User: A glutamate sits on a loop of my target, beside a short helix, where a nanobody meets it. The target is a lipoprotein SmpA/OmlA domain-containing protein from the Telluria group.

Target: MMRKLTAILLAGALLTACGMPQIHHTQLTALDKGLAPPDVVARLKLEPSVIHNAQADGRTFEFYQYRMNNGMQTDQYLIVFEGAKLVYWGYLDELRKHPDKALAAAAGQVASAVLAVR

Starting nanobody: QVQLQESGGGLVQAGGSLRLSCAASGSIAGFQFLTWYRQAPGKQREWVATMRRNGKTLYASSVEGRFTLSRDNAKNTVYLQMNSLKPEDTAVYYCNLYKEGEQYWGQGTQVTVSS

Folding the sequences together gives this model.
Amino acid sequence: MMRKLTAILLAGALLTACGMPQIHHTQLTALDKGLAPPDVVARLKLEPSVIHNAQADGRTFEFYQYRMNNGMQTDQYLIVFEGAKLVYWGYLDELRKHPDKALAAAAGQVASAVLAVR
Amino acid sequence: QVQLQESGGGLVQAGGSLRLSCAASGSIAGFQFLTWYRQAPGKQREWVATMRRNGKTLYASSVEGRFTLSRDNAKNTVYLQMNSLKPEDTAVYYCNLYKEGEQYWGQGTQVTVSS
């Protein structure tokens, strides 16, 4: 007469509150301007949640969107490429006020899409 | 662990063409990035071209229009077609696979473009 112990597989029980991927603000020290996108992703060790494209003043920008944990709160964060080279990173509000007018305009164009990401 | 092996390098005259291959020992399906880098003597490693998961390709400005990145998933192989080669393209070329949060590197293949 065999007693079967039911092994409960705990694999796959995911809590959504713990599963949201994010970067930490201290990881920004690994970034250098001029990095290509795969180099940025490798250094951050996370793919962007969304990629946005915008054109302003004949210049094309690509925005990698991340959730950023700054030690106090989490918010949406943007890593910016032009010509496949890292040129800037910051929060949406900072980019929209950036002294480079084309970059600021491009950030304005993607603002609604950025804010729609949970 | 995935191992990468580059081949197809060699000596070519300026204006010529070469096709580099990068064979993987395991599946490249599900890659996040497939990338070629190059390094000339005494210089830092330089990004050349990348394919993202959605198939979009990106090229360094120095090679755009001359180099073409492609793949064959059935053969687990990445290709770099290099046309209109210049002496400035002389370097060791490295294949890189970024998959499941890990990077895999080949040992490199020498490309020498004579004037």

How do the two fit together?

Model: Every structure and change in binding here comes from computation, with no measurement behind it. Numbering runs sequentially along each chain, without an antibody scheme.

That glutamate is target E47, which hydrogen-bonds to binder Q32 and forms a salt bridge with binder R53. Binder F33, T50 and Y98 cover P38, V41 and A42 on the target's helix, and binder Y37 hydrogen-bonds to its D39. Binder W47 lies against target A36 and A84, while binder R52 and K56 pair with target E62 on a strand. Each round is compared with the reference, the best design so far.

User: What does Q32→L do in the binder's CDR1?

Model: Predicted affinity rises sharply, and this becomes the reference. Leucine gives up the hydrogen bond to target E47 but still rests against it. Binder F33 gains contact with target P37, and binder R52 with target I51. A nonpolar side chain probably suits this edge of the hydrophobic patch better than an amide that must shed water.

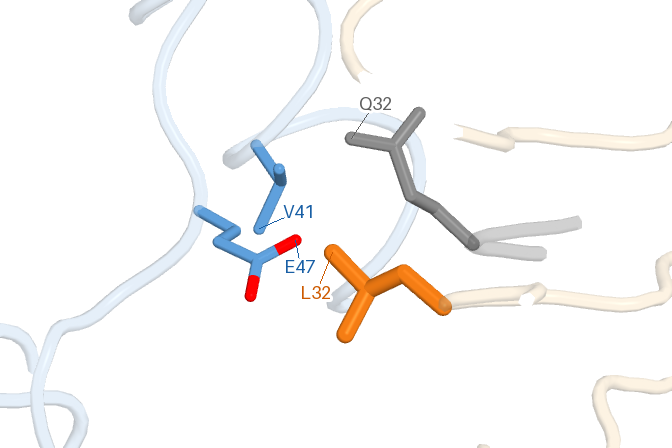
Q32→L near target V41 and E47, with the old side chain gray, the new one orange and target residues blue. Here and below, any dashes link polar atoms that lie close in one sampled model; the text goes by what most predictions agree on, which may be fewer bonds.

User: And T57→I + L58→F in CDR2, together with G101→N in CDR3?

Model: The design ranks better, and all three carry forward. Binder F58 lies against target E62 and A84, whereas leucine touches P37. Unlike glycine, binder N101 reaches the target loop, touching L46 and hydrogen-bonding to the E47 backbone. Binder R52 adds a hydrogen bond to target Y64. Position 57 makes no lasting contact either way, but the credit cannot be divided.

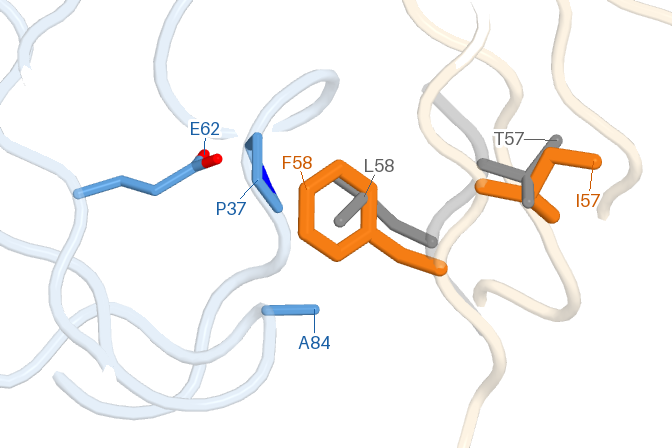
L58→F + T57→I, with target P37, E62 and A84.

User: What about R52→L + K56→R in CDR2?

Model: That is a predicted loss, so the reference stays. Binder R52 touches target I51, pairs with E62 and hydrogen-bonds to Y64; leucine only grazes Y64. Since binder R56 preserves the other salt bridge to E62, losing R52 is the likelier cause, despite some new contacts elsewhere.

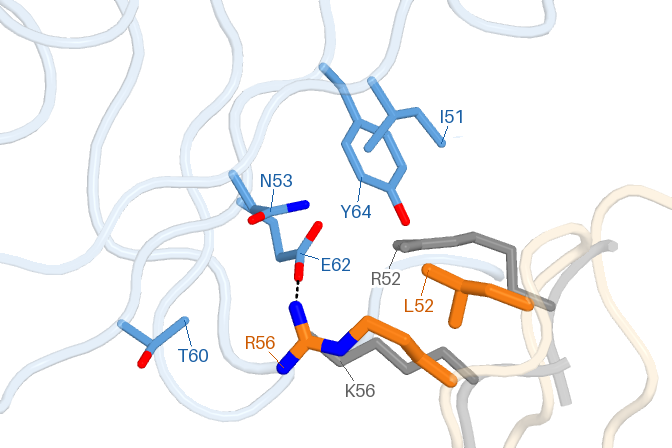
R52→L + K56→R, with target I51, E62 and Y64.

User: How does L32→V + F33→L + K56→R fare?

Model: It ranks far worse, and no reliable bound structure emerges. In the reference, binder L32 touches target E47, and binder F33 spans target P37, P38 and V41. Shrinking both CDR1 side chains may leave that surface poorly covered, though no substitution is isolated.

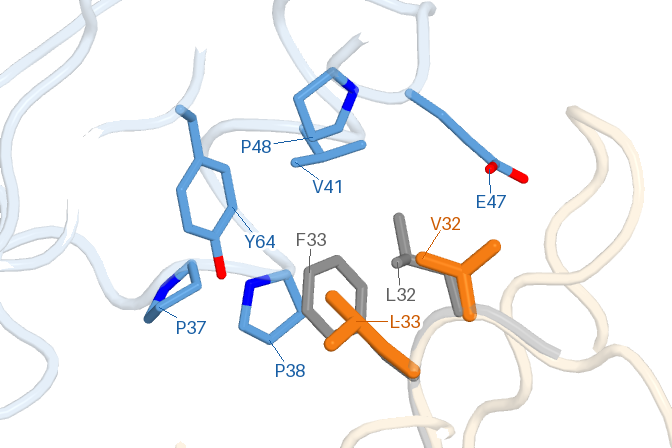
F33→L + L32→V laid onto the reference pose, with target P37, P38, V41 and E47.

User: What happens with Y98→L alone, in CDR3?

Model: Predicted affinity is essentially unchanged, and the reference keeps tyrosine. Leucine retains the contacts with target V41 and A42 and adds E47, while binder L32, F33 and E100 also pick up contacts. The ring and hydroxyl seem dispensable, and extra contacts need not improve the ranking.

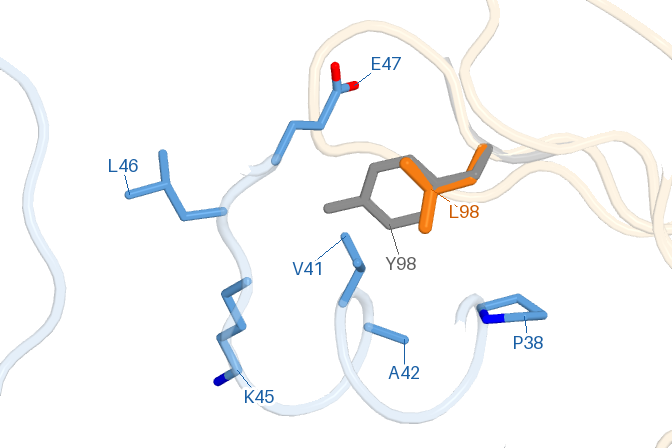
Y98→L, with target V41, A42 and E47.

User: And F33→I + F58→H + Y98→W?

Model: This is predicted to destabilize the complex greatly, leaving the binder's placement uncertain. Binder F33 loses its ring over the target prolines, F58 turns more polar beside target A84, and position 98 grows bulkier against target V41 and A42. Any of these could spoil the fit.

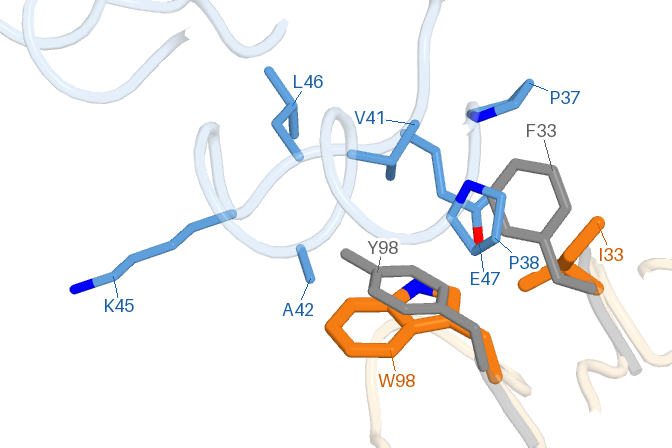
Y98→W + F33→I laid onto the reference pose, with target P37, P38, V41 and A42.

User: What comes of R53→D + Y98→N + E100→P?

Model: A large predicted loss, with no dependable pose to inspect. Aspartate puts a negative charge where binder R53 pairs with target E47, and asparagine offers little nonpolar surface to target V41 and A42. Binder E100 only brushes E47, but proline could distort CDR3. All are plausible causes.

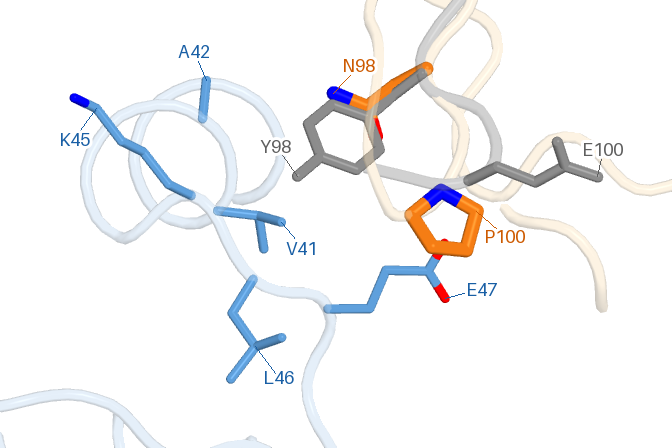
Y98→N + E100→P laid onto the reference pose, with target V41, A42 and E47.

User: How about L32→Q + F58→H + N101→G?

Model: The modelled interaction gets much weaker, and the new contacts cannot be assigned. Binder positions 32 and 101 return to their starting residues, undoing the favorable leucine and removing the side chain that meets target L46 and E47. Histidine may also suit target A84 less well than phenylalanine does.

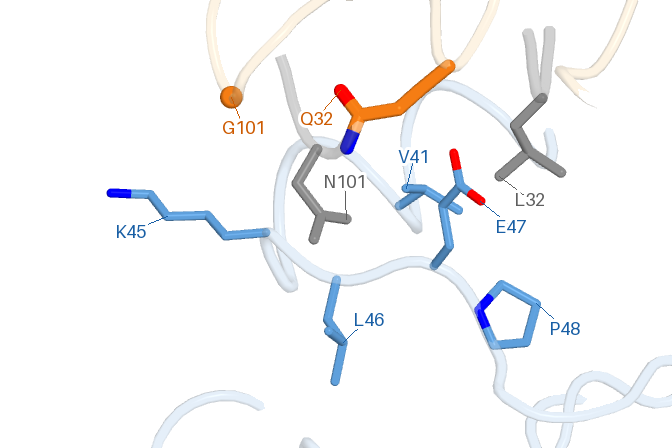
L32→Q + N101→G, with target V41, L46 and E47.

User: What does Y98→V do by itself?

Model: Predicted affinity falls steeply, and the binder has no well-defined placement. Tyrosine and leucine both reach target V41 and A42 from here, so being hydrophobic is apparently not enough. Valine is shorter and branches next to the backbone, which may keep it from filling the same space.

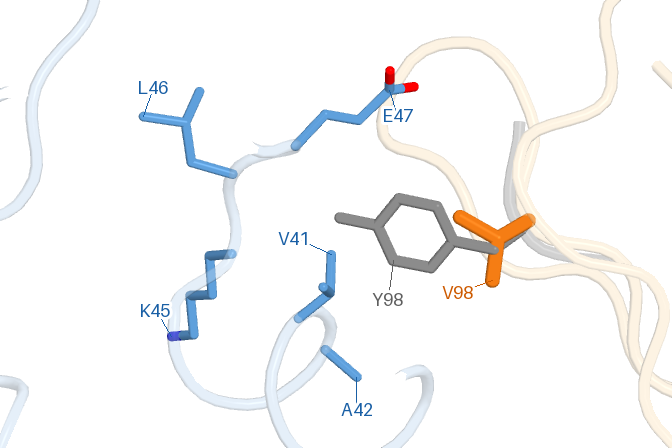
Y98→V laid onto the reference pose, with target V41 and A42.

User: And Y98→H?

Model: It ranks worse. Histidine touches target P38 and A42 but lets go of V41, and binder R52 loses its hydrogen bond to target Y64, although other contacts appear. A smaller, more polar ring probably matches this nonpolar face of the helix less well.

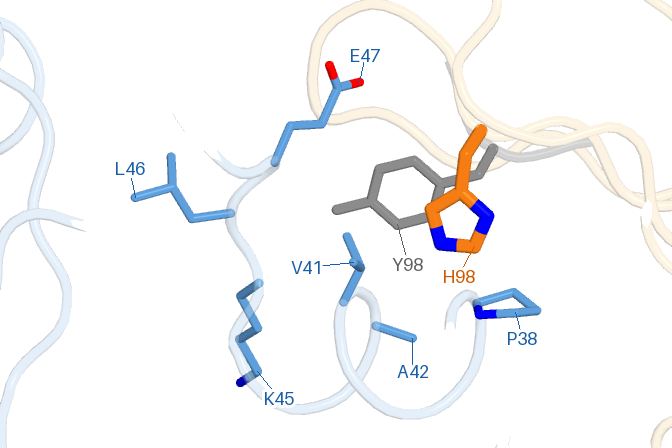
Y98→H, with target P38, V41 and A42.

User: What is the result of L32→R + E100→R?

Model: The pair is predicted to destabilize the complex severely, and it yields no trustworthy pose. Both binder positions lie near target E47, so positive charge might look attractive. However, arginine replaces a favorable leucine, and crowding or the cost of burying charge may outweigh any attraction.

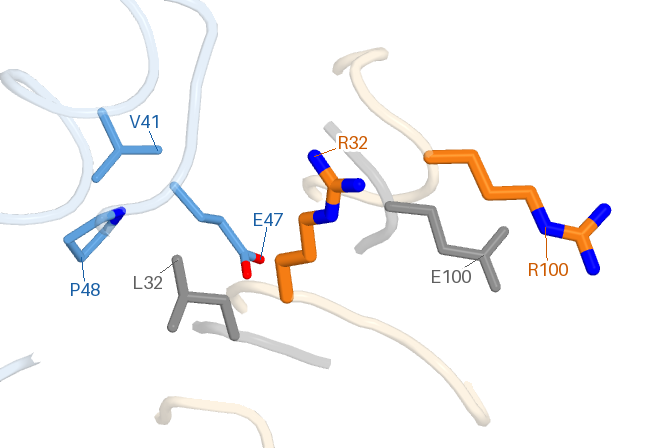
L32→R + E100→R, with target V41, E47 and P48.

User: What about Q103→E in CDR3?

Model: The ranking holds about level, so the substitution is not kept. Glutamine skims target A42, while glutamate sits more closely against it, and binder F33 gains target Y64. This position seems peripheral enough to accept a charge without benefiting.

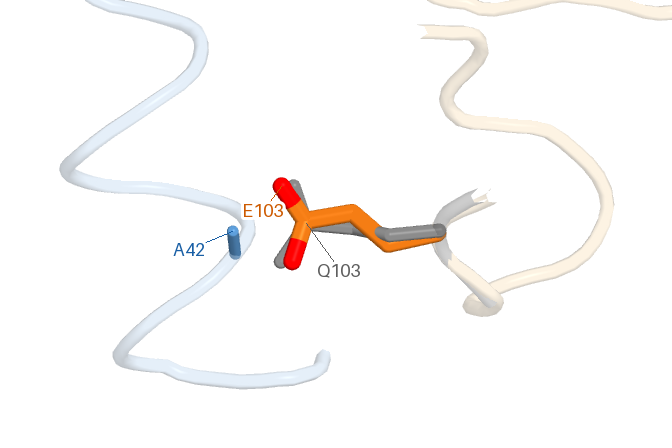
Q103→E beside target A42, with the old binder laid onto the new pose.

User: How does R52→I + K56→Y + Y98→H turn out?

Model: Predicted affinity falls a long way, with no clear binding arrangement. Both binder side chains that form salt bridges to target E62 are gone. H98 is already unfavorable alone, and the larger loss here suggests that the CDR2 substitutions add to the damage.

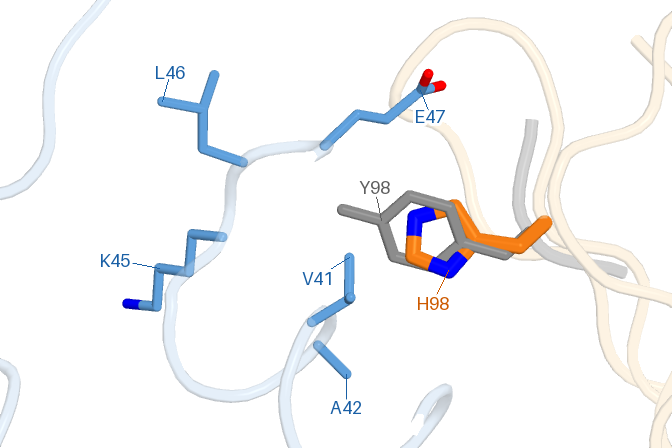
Y98→H laid onto the reference pose, with target V41, A42 and E47.

User: And N54→D + Y98→L, in CDR2 and CDR3?

Model: The modelled interaction gets stronger, making this the new reference. Binder L98 touches target E47 as well as V41 and A42. Binder L32 gains target V41, binder F33 gains target Y64, and binder F58 gains target G83. Leucine alone is neutral, so D54 presumably contributes, but neither residue at binder position 54 holds a steady contact, leaving its role unexplained.

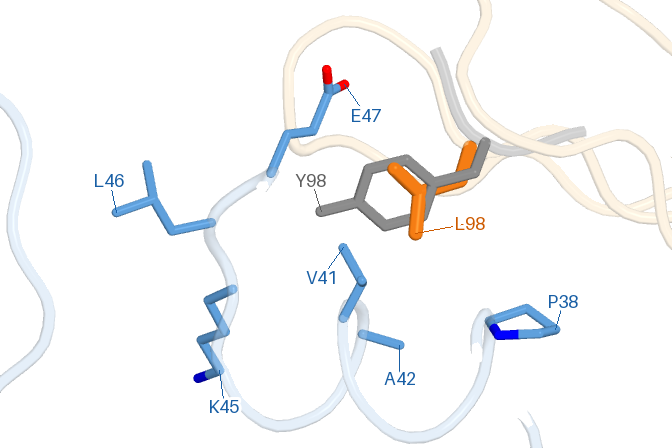
Y98→L, with target P38, V41, A42 and E47.

User: What if L98→Y restores the tyrosine, with D54 kept?

Model: There is no clear predicted gain or loss, and L98 stays. Tyrosine still covers target V41 and A42 but misses E47, and binder L32, F33 and N101 each give up some contact. Again, the two side chains look roughly interchangeable.

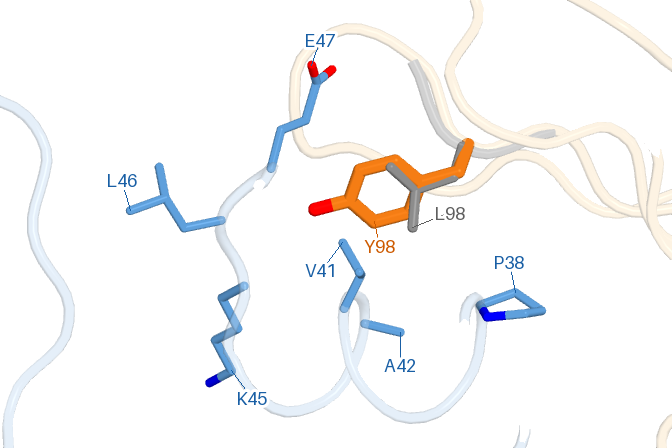
L98→Y, with target V41, A42 and E47.

User: What does F58→I + K99→L do?

Model: It brings a large predicted loss. Binder I58 touches target P37 instead of G83 and A84, and L99 in CDR3 lacks even lysine's faint contact with target E47. Binder L32, R52 and L98 also lose their links to target V41, Y64 and A42, respectively, despite new contacts elsewhere in CDR3. The ring at 58 may help seat the whole binder, though K99→L could share the blame.

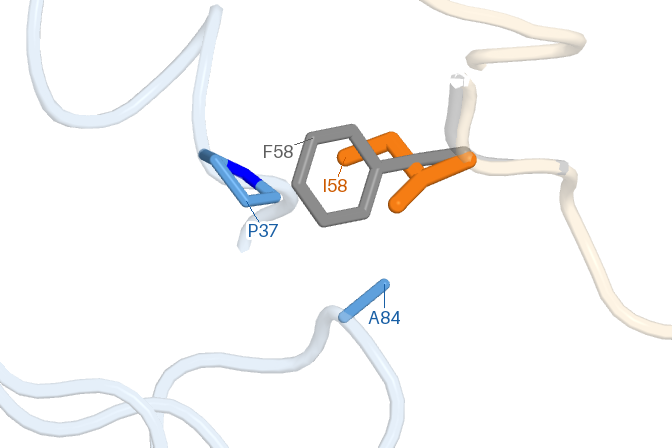
F58→I near target P37 and A84, with the old binder laid onto the new pose.

User: How about R53→Y + N101→S?

Model: The modelled interaction is about as strong as before, so the reference stands. Binder Y53 gives up the salt bridge to target E47 and just grazes I51. Binder S101 loses target L46 but preserves the backbone-mediated hydrogen bonding with E47. That salt bridge appears expendable, at least in this pairing.

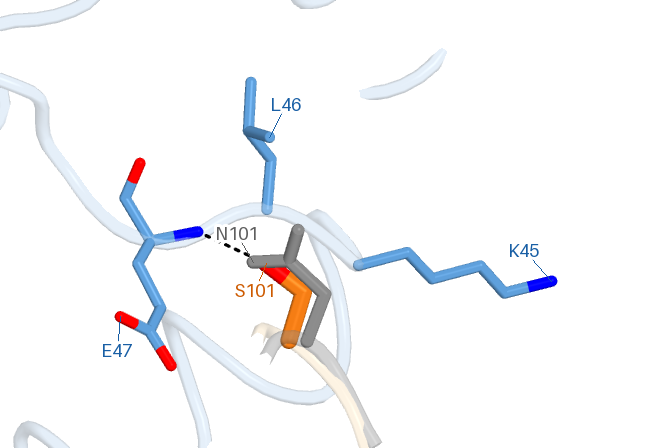
N101→S, with target K45, L46 and E47.

User: And R52→M + L98→F + N101→Y?

Model: This ranks far worse, without a credible bound structure. Methionine cannot reproduce binder R52's polar bonds to target E62 and Y64, and tyrosine at 101 may crowd the target loop around L46. Phenylalanine at 98 seems a less likely cause, since tyrosine fits there, but the effects are not separated.

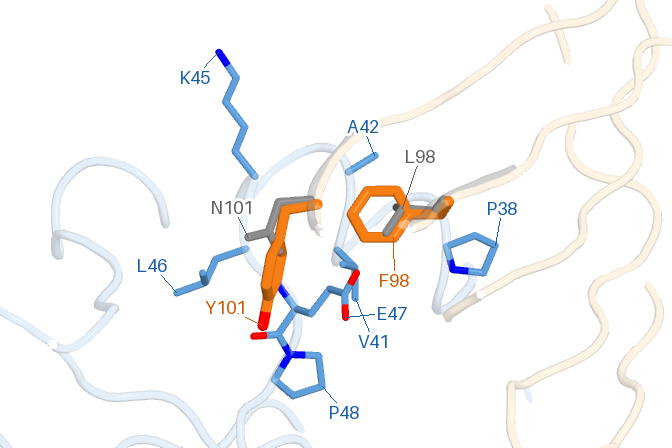
N101→Y + L98→F laid onto the reference pose, with target V41, A42, L46 and E47.

User: Which design is best overall?

Model: The one carrying Q32→L + N54→D + T57→I + L58→F + Y98→L + G101→N, which ranks far better than the start.

Its sequence: QVQLQESGGGLVQAGGSLRLSCAASGSIAGFLFLTWYRQAPGKQREWVATMRRDGKIFYASSVEGRFTLSRDNAKNTVYLQMNSLKPEDTAVYYCNLLKENEQYWGQGTQVTVSS

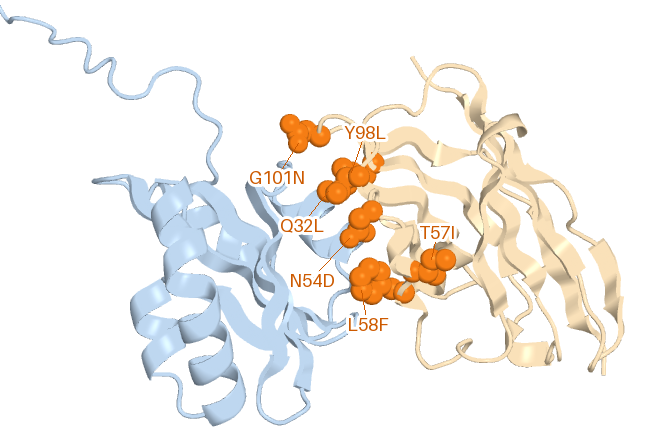
The whole final complex, with the target pale blue, the binder pale orange and side chains that differ from the start as orange spheres.

User: What does this target want from a binder?

Model: The predictions favor nonpolar cover over target P37, P38, V41 and A42, supplied by leucine at binder position 32, phenylalanine at 33, and leucine or tyrosine at 98. Around that patch, they favor binder F58 against target G83 and A84, binder R52 and a positive residue at 56 facing target E62, and a small polar residue at 101, asparagine or serine, bonding to the target's E47 backbone. Binder Y37, W47 and T50 also make contacts but are never varied, while positions 53 and 103 show some tolerance.

The predictions argue most directly against glutamine at 32 and valine or histidine at 98. They also disfavor designs that replace the phenylalanine at 33 or 58, remove R52, put arginine at 32 or add bulk at 101, although those warnings come from combined substitutions and are less certain for any one position.